# Nanobody variants against cobalt-precorrin-6A reductase

The nanobody covers a patch of cobalt-precorrin-6A reductase from Rhodobacterales formed by two helical segments and the loops beside them. The helices present a mix of aliphatic and charged side chains, while the loops are rich in glycine and proline.

Target sequence: MKLLLLAGTAEARALAERLAGNARFDPVASLAGATDRPAAYAVALRVGGFGGDAGFEKYCRDKRIEAIVDATHPFARVMPRRAQAVAARLGLRHLRLLRPGWVAGPGDDWRWVEDARSVTAAVPPGARVFLATGRQSLDGFAELARGRHLIVRVIDPPQAPFPFAQGGWLIGRPPFSIDDEIRTLRDHRIGVLVVKDSGGPTAAKLEAARALGLPVVMIRRPPPPPGARVENVEAALEWLERLP

Starting nanobody sequence: EVQLVESGGGVVQPGGSLRLSCAASGFTFDNYRMSWVRQAPGKGPEWVSSIGGIALNPLYADSVKGRFTISRDNSKNTLYLQMNSLRPEDTALYYCARDKYSGDSRRGKPLFDHSSQGTLVTVSS

Here is the predicted structure of the unmutated complex.
């Protein structure tokens, strides 16, 4: 069975490792760009875009893809919709492998917002804000930056200077310990944490916020496309094993 | 090393008040969310209240809201529980606990890694 694995998450890599050597499947993993340079994948790997909706459809036809497992990041917007729509048009089997979001517990003060542009209404004027939203464009945060001090954490030094009047870049590469996160939040006198609900096994920043009693503005995921969805690699393997 | 020592228990009439204290040592107190827990005779532990290290954000069990007030003084490394309008069902061993940092916030349940021995609160006429 010719299988396209849309990758970019730890779940995608783990699934690829489980599919390696399984003669029933002929998987190809796909990564969007060179900035996602992971170590070698356990299955065949392609890197780069597909050339939009038409290019993705053409790829699936030309490679005779029979099933798509979409294990892209929970905040991916375009590829999940594209993959589902193309799979429906071509009669392909389609699964979204989407890890669960984080769940608030006792001591958490989480304020849910629908997108980055909605964050400002949840943050008091004058606040010192820690943005741990990843590599997303800051265009949605321009209003937030007015009258607020923004500390924005990024993995790699950005080429552009910090675009806002108050605040700055903070360079750091995961993993972060809870003690590191507490130190960062205290040293920068952070009053509000802003994060995306990306989920996953480590959430040291959320535990630090809970320990210190800080509010967290949590950005909701884009709605997933319709169709079959599973939350972990074992369930994805079970779904694949049920295919004719 | 980590030590939590509580005081302030005793016998009080229904409708009365008590103030519990918990002195902390051996760790950076400000970095930890702290809790009060109680255990009534013949029952399991019941979380009562908690408070964050810096921004505070006090939380209460429904059974005590409006009657109990948690506070802390970080300059004295001390946690407090003010208990007002006490009822016979508040009779329990009360202890303070340090919330354990969790590695998996998806399941979000606080766990305690250290607790005090407890002080008995008896509410009876």
């Amino acid at each position: 069975m010719k299988l396209l694995l849309l990758a970019g998450t730890a779940e995608a890599r783990a699934l690829a490792e489980r599919l390696a050597g399984n003669a029933r499947f002929d998987p190809v993993a796909s990564l969007a760009g060179a900035t996602d340079r992971p170590a070698a994948y356990a299955v065949a790997l392609r890197v780069g875009g597909f050339g939009g909706d038409a290019g993705f459809e053409k790829y699936c036809r030309d490679k005779r893809i029979e099933a798509i497992v979409d294990a892209t990041h929970p905040f991916a917007r375009v590829m999940p919709r594209r993959a589902q729509a193309v799979a429906a048009r071509l009669g392909l089997r389609h699964l979204r492998l989407l890890r669960p979001g984080w769940v608030a517990g006792p001591g958490d003060d989480w304020r849910w917002v629908e997108d980055a542009r909605s964050v400002t209404a949840a943050v008091p004027p004058g606040a010192r804000v820690f943005l741990a939203t990843g590599r997303q464009s800051l265009d949605g945060f321009a209003e937030l930056a007015r009258g607020r001090h923004l500390i924005v954490r990024v993995i790699d030094p950005p080429q552009a200077p910090f675009p806002f009047a108050q605040g700055g870049w903070l360079i750091g590469r995961p993993p972060f310990s809870i003690d590191d996160e507490i130190r960062t939040l205290r040293d920068h006198r952070i009053g509000v944490l802003v994060v995306k609900d990306s989920g996953g096994p480590t959430a040291a920043k959320l535990e630090a916020a809970r320990a210190l009693g800080l509010p967290v503005v949590m950005i909701r995921r884009p709605p997933p496309p319709p169709g079959a969805r599973v939350e972990n690699v074992e369930a994805a393997l079970e779904w694949l094993e049920r295919l004719p | 090393e980590v030590q939590l020592v509580e005081s302030g228990g005793g016998v009080v009439q229904p409708g009365g008040s008590l103030r519990l204290s918990c002195a902390a040592s051996g760790f950076t107190f400000d970095n930890y969310r702290m809790s009060w827990v109680r255990q009534a005779p013949g029952k399991g532990p019941e979380w009562v209240s908690s408070i964050g290290g810096i921004a505070l954000n006090p939380l209460y069990a429904d059974s005590v809201k409006g009657r109990f007030t948690i506070s802390r003084d970080n300059s004295k490394n001390t946690l407090y529980l003010q208990m007002n309008s006490l009822r016979p069902e508040d009779t329990a061993l009360y202890y303070c606990a340090r919330d354990k940092y969790s590695g998996d916030s998806r399941r979000g349940k606080p766990l305690f890694d250290h607790s005090s021995q407890g002080t008995l609160v008896t509410v009876s006429s």

Nothing here is assayed; all structures and effects on binding are a model's predictions. Numbering is sequential along each chain and follows no antibody scheme. Each design is compared with the current lead, which is initially the starting nanobody.

## D30T

Threonine replaces binder Asp30, which forms a salt bridge with Arg186 on a target helix. The design underperforms badly in silico, and the model finds no reliable placement for it. Threonine is neutral, so loss of the charge pair is the likely cause.

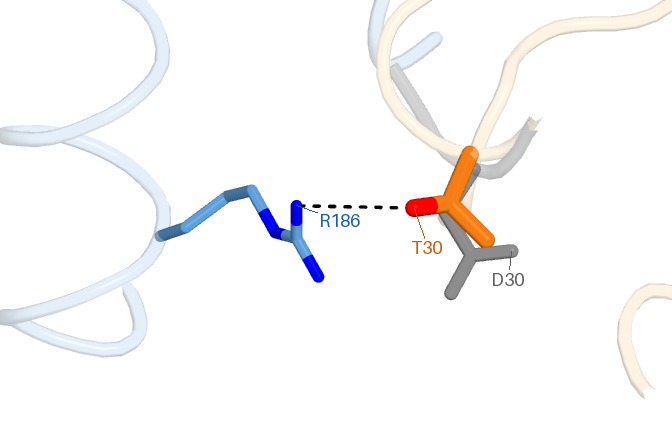
D30T beside target Arg186, with the old side chain in gray, the new one in orange and target residues in blue. The close-ups each come from a single predicted structure, whose polar contacts are dashed; only those that persist from model to model count as bonds in the text.

## I54L and N57I

Binder Ile54, which rests against target Leu212 and shares a backbone hydrogen bond with it, becomes leucine. Binder Asn57, which lies against target Gly213, becomes isoleucine. Predicted binding is sharply reduced, and no dependable complex emerges. Either change could disturb the fit along this stretch, and this design does not separate them.

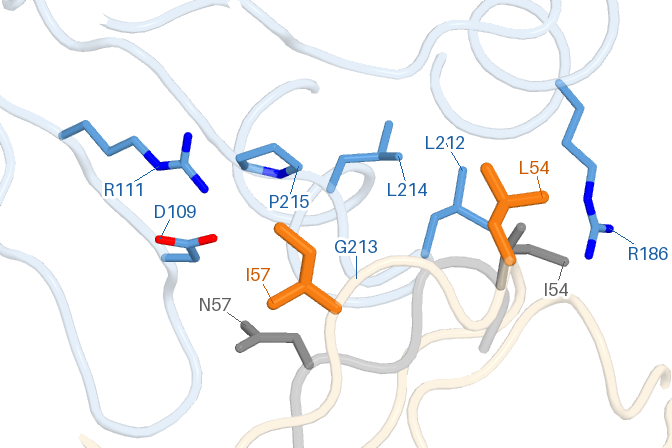
I54L and N57I with nearby target residues, including Asp109, Leu212, Gly213 and Leu214.

## S105A and G108H

Binder Ser105, only marginally in contact with target Ala203, Glu207 and Arg210, becomes alanine. Binder Gly108, which grazes target Gly105 and Pro106, becomes histidine. Predicted binding is essentially unchanged, and neither change is kept. Alanine adds a faint contact with target Val103 and histidine one with target Ala104, suggesting that both positions remain peripheral.

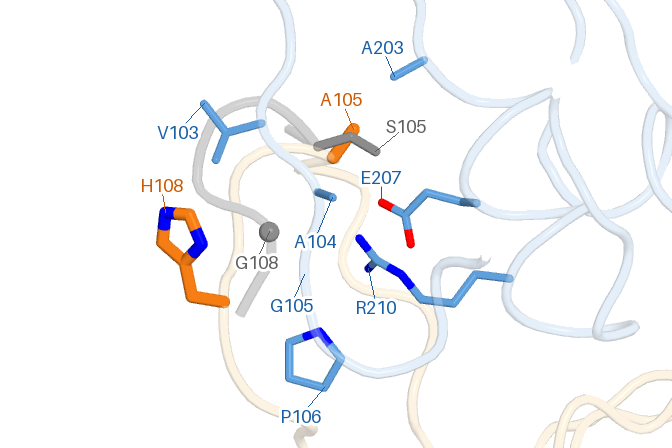
S105A and G108H near target Val103 to Pro106, Ala203, Glu207 and Arg210.

## D30N and G103L

Asparagine replaces binder Asp30, the partner of target Arg186, and leucine replaces binder Gly103, which skims target Pro201, Thr202 and Glu207. The design ranks far lower and cannot be placed with any certainty. Asparagine keeps roughly the shape of aspartate without its charge, which again implicates the salt bridge, although crowding by the leucine may contribute.

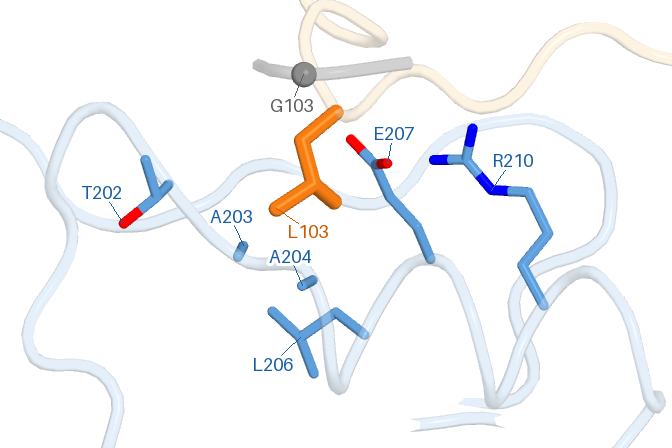
G103L laid onto the current lead's pose, near target residues including Thr202, Ala203, Glu207 and Arg210.

## N57T

Binder Asn57, in contact with target Gly213, changes to threonine. This design comes out far behind in the prediction, with no trustworthy bound arrangement. Threonine branches close to the backbone and lacks an amide, so it may fit this loop less well than asparagine.

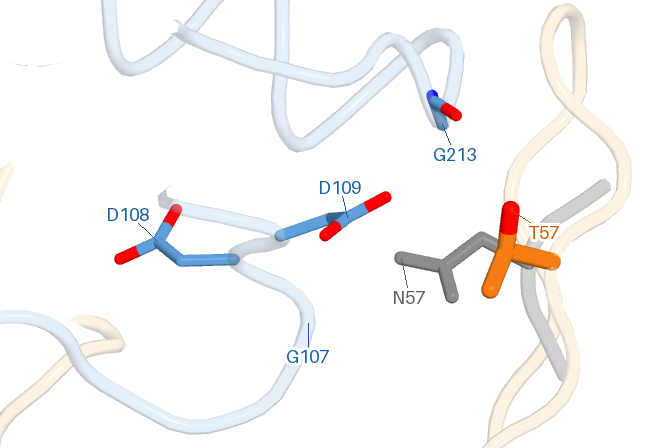
N57T laid onto the current lead's pose, with target Gly107, Asp108, Asp109 and Gly213.

## P110F

Phenylalanine replaces binder Pro110, which sits against Pro106 in a target loop. The design outperforms the starting nanobody in silico and becomes the current lead. Phe110 contacts both target Pro106 and Gly107, while binder Leu59 loses its packing against that glycine. A broad aromatic ring plausibly covers more of a loop whose backbone is little shielded by side chains.

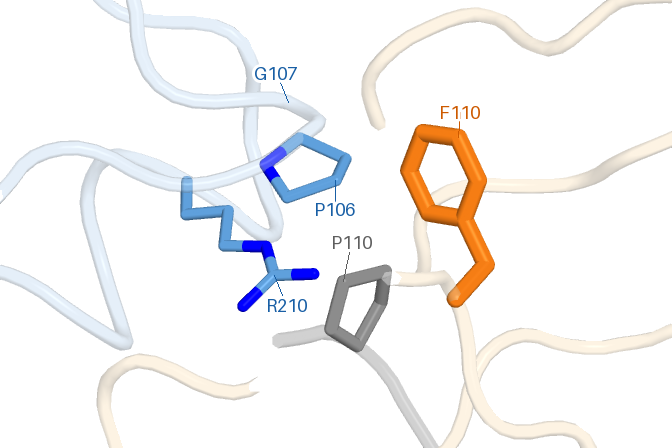
P110F with target Pro106, Gly107 and Arg210.

## I54L and G108L

Leucine replaces both binder Ile54 and Gly108. In the current lead, the isoleucine touches target Leu212 and Leu214 and shares a backbone hydrogen bond with the former, while the glycine just reaches target Pro106. Predicted binding is improved, and both changes are carried forward with P110F.

Binder Leu54 keeps the same contacts, and Leu108 only brushes target Val103, Ala104 and Pro106. These contacts do not explain the gain or assign it to either change. Since leucine is accommodated at position 54 here, N57I is the likelier cause of the earlier loss with I54L and N57I.

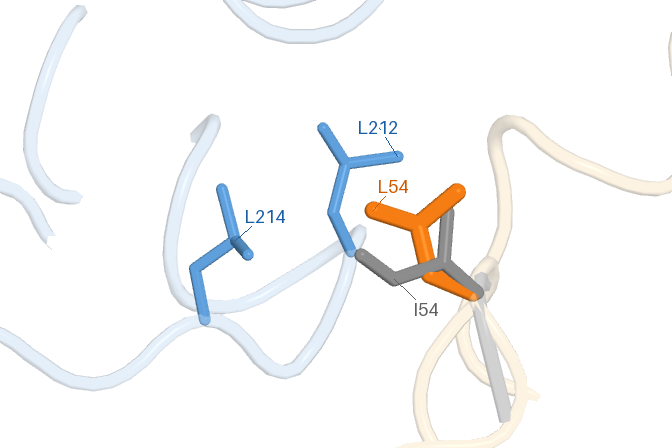
I54L with target Leu212 and Leu214.

## D30R

Arginine takes the place of binder Asp30, which pairs with target Arg186. Predicted binding is greatly reduced, and the model settles on no convincing complex. Reversing the charge probably turns an attraction into a repulsion.

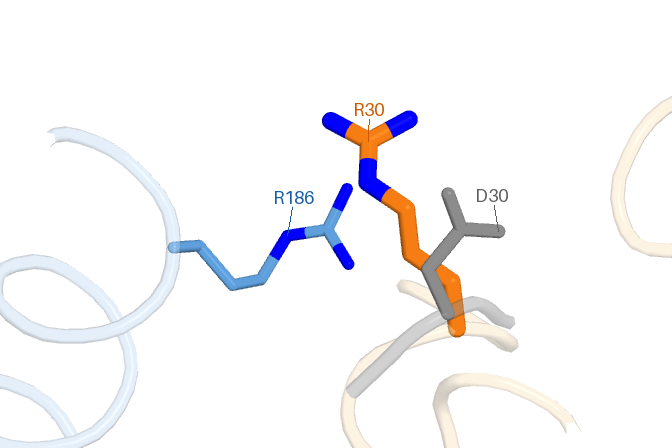
D30R with target Arg186.

## Y101L

Binder Tyr101, which lies against the target's helical residues Ile178, Ile182 and Ala211, becomes leucine. The design ranks higher and takes over as the current lead. Leu101 stays on the two isoleucines but no longer packs against the alanine. A compact aliphatic side chain may suit this nonpolar patch better than a large ring with a polar hydroxyl, even though it covers less of it.

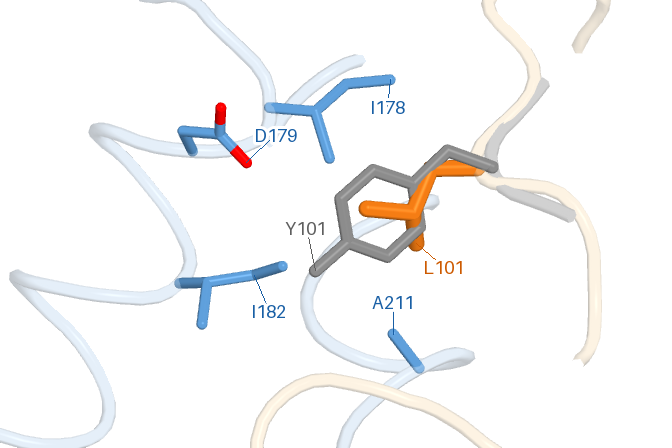
Y101L with target Ile178, Asp179, Ile182 and Ala211.

## R107Q

Glutamine replaces binder Arg107, which lies against target Arg210 and brings like charges close together. Predicted binding is about the same, so the current lead stands. Binder Gln107 has only glancing contact with target Gly105, Pro106 and Arg210. Any relief from repulsion may be offset by lost packing.

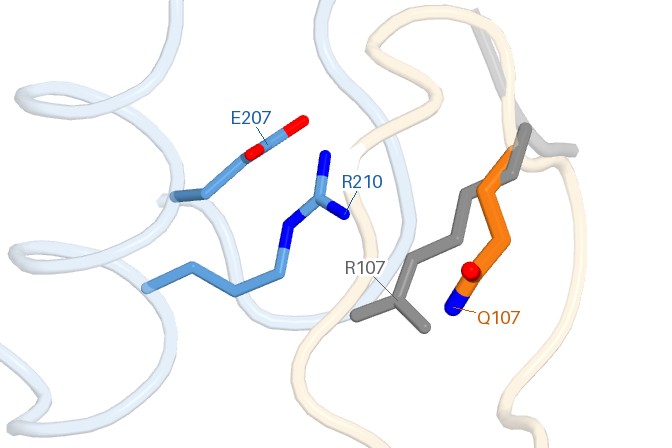
R107Q with target Glu207 and Arg210.

## R107T

The same binder arginine, still alongside target Arg210, changes to threonine. The design comes out roughly level in the prediction and is not kept. Binder Thr107 grazes target Gly105 and Pro106 and no longer reaches target Arg210. Together with the glutamine result, this suggests that the neighboring arginines carry little net cost.

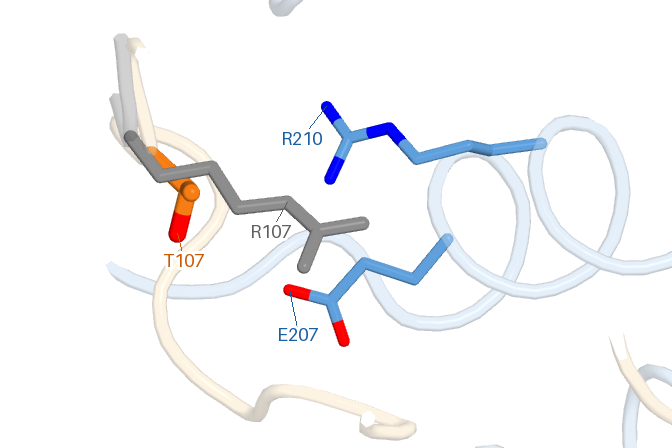
R107T with target Glu207 and Arg210.

## K109R

Binder Lys109, in slight contact with target Pro106, becomes arginine. Predicted binding is effectively unchanged, and lysine stays. Arginine retains both the charge and the marginal contact, so the target probably encounters much the same surface.

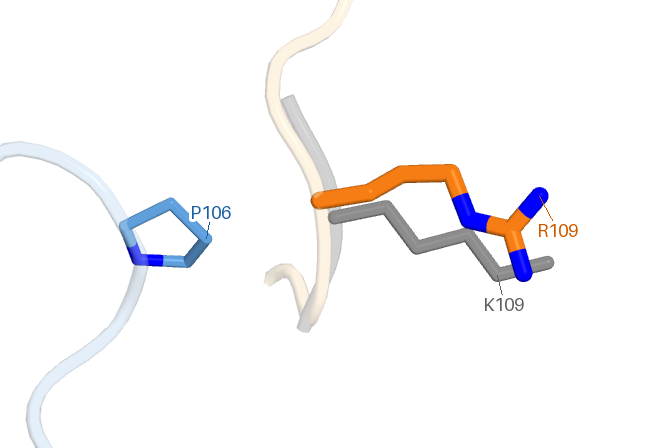
K109R with target Pro106.

## D30W

Tryptophan replaces binder Asp30, which in the current lead both rests against target Arg186 and forms a salt bridge with it. The design underperforms by a wide margin in silico. Trp30 still lies against the arginine, but the salt bridge is gone. Contact alone appears insufficient, in line with the other replacements at this position, all of which remove the negative charge.

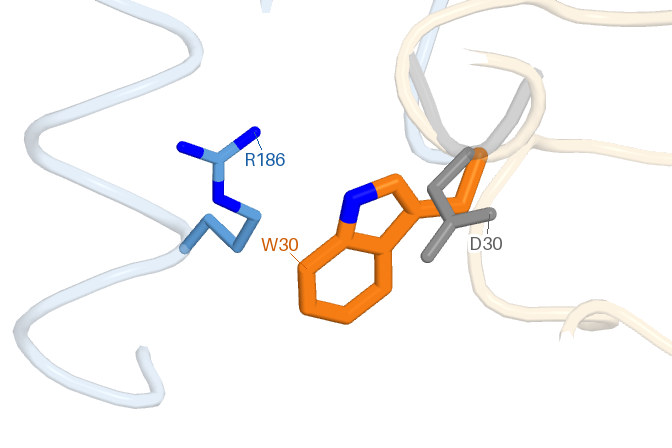
D30W with target Arg186.

## N57T and F110M

Binder Asn57, which now hydrogen-bonds to the backbone of target Gly107 and touches target Gly213, becomes threonine. Binder Phe110, on target Pro106, becomes methionine. The design ranks far below the current lead.

Met110 keeps the proline contact, while Thr57 exchanges the asparagine's contacts for a hydrogen bond to target Asp109. Elsewhere, binder Asn31 loses its hydrogen bond to target Arg186, and binder Leu56 its packing against target Gly213. The earlier result for N57T alone makes threonine the main suspect, but methionine may share the blame.

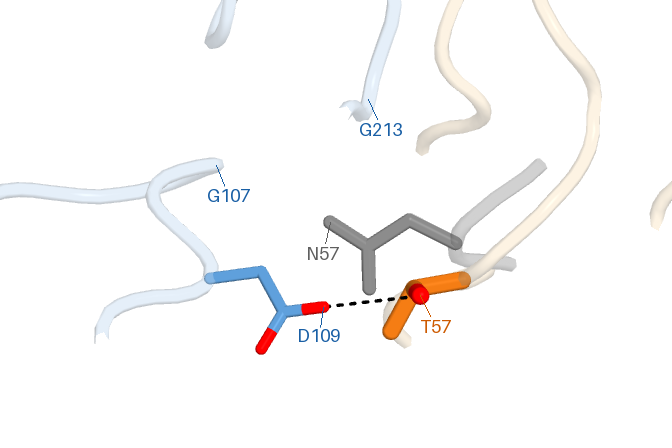
N57T with target Gly107, Asp109 and Gly213.

## G52Y

Tyrosine replaces binder Gly52, which lightly touches target Ala211, Leu212 and Gly213. Predicted binding is severely reduced, leaving the nanobody's position unresolved. The adjacent binder residues Gly53 and Leu54 form backbone hydrogen bonds with this stretch of the target, and a bulky ring probably prevents the close approach they need.

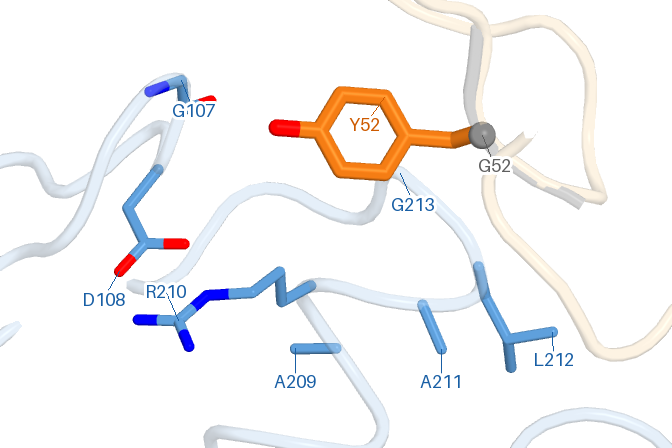
G52Y laid onto the current lead's pose, with target Gly107, Asp108 and Ala209 to Gly213.

## L59H

Binder Leu59, now only just in reach of target Gly107, changes to histidine. The design ranks about level with the current lead and is not carried forward. His59 sits more closely against the glycine, but that contact apparently adds little.

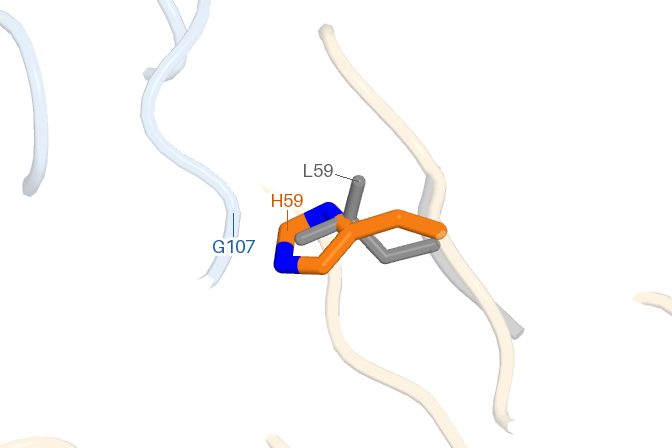
L59H with target Gly107.

## S102T

Threonine replaces binder Ser102, which makes faint contact with target Ile178 and Glu207. Predicted binding is largely unchanged, and serine is retained. The backbone of binder Thr102 hydrogen-bonds to target Glu207, and binder Arg107 gains a salt bridge with the same glutamate. These polar contacts may do little more than replace interactions with water.

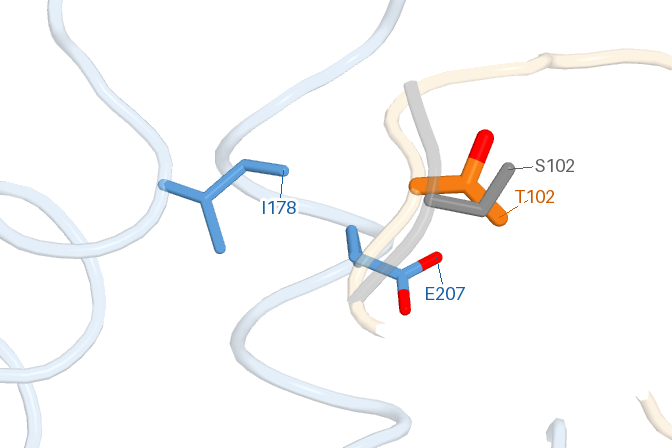
S102T with target Ile178 and Glu207.

## I54L, Y101L, G108L and P110F together

The best design overall is the lead established by Y101L, which also carries P110F, I54L and G108L. It comes out far ahead of the starting nanobody in the prediction, and its interface is modelled with confidence.

Final nanobody sequence: EVQLVESGGGVVQPGGSLRLSCAASGFTFDNYRMSWVRQAPGKGPEWVSSIGGLALNPLYADSVKGRFTISRDNSKNTLYLQMNSLRPEDTALYYCARDKLSGDSRRLKFLFDHSSQGTLVTVSS

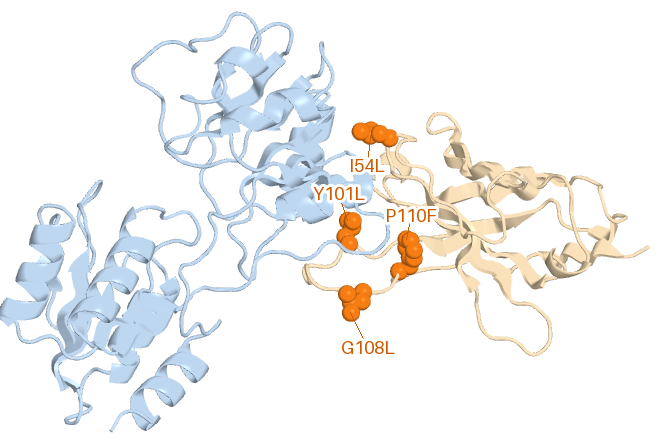
The whole final complex, with the target in pale blue, the binder in pale orange and side chains that differ from the start as orange spheres.

## What the predictions favor on this surface

The predictions favor a negative charge opposite target Arg186, supplied by binder Asp30, with binder Asn31 hydrogen-bonding to the same arginine. They also favor a close backbone approach to target Ala211 and Leu212, made by binder Arg33, Gly53 and Leu54. Beside that contact, glycine is preferred at binder position 52 and asparagine at 57, where it spans target Gly107 and Gly213.

Nonpolar side chains complete the modelled interface. Leucine at binder position 101 suits target Ile178 and Ile182, and phenylalanine at 110 suits the loop around target Pro106. Leucines at binder positions 54 and 108 are favored as a pair, with their separate contributions unknown.

The changes to avoid, by these predictions, are loss of the charge at binder position 30, bulk at 52, and side chains that branch near the backbone at 57. The replacements tried at binder positions 59, 102, 105, 107 and 109 leave predicted binding about the same, even where they add contacts.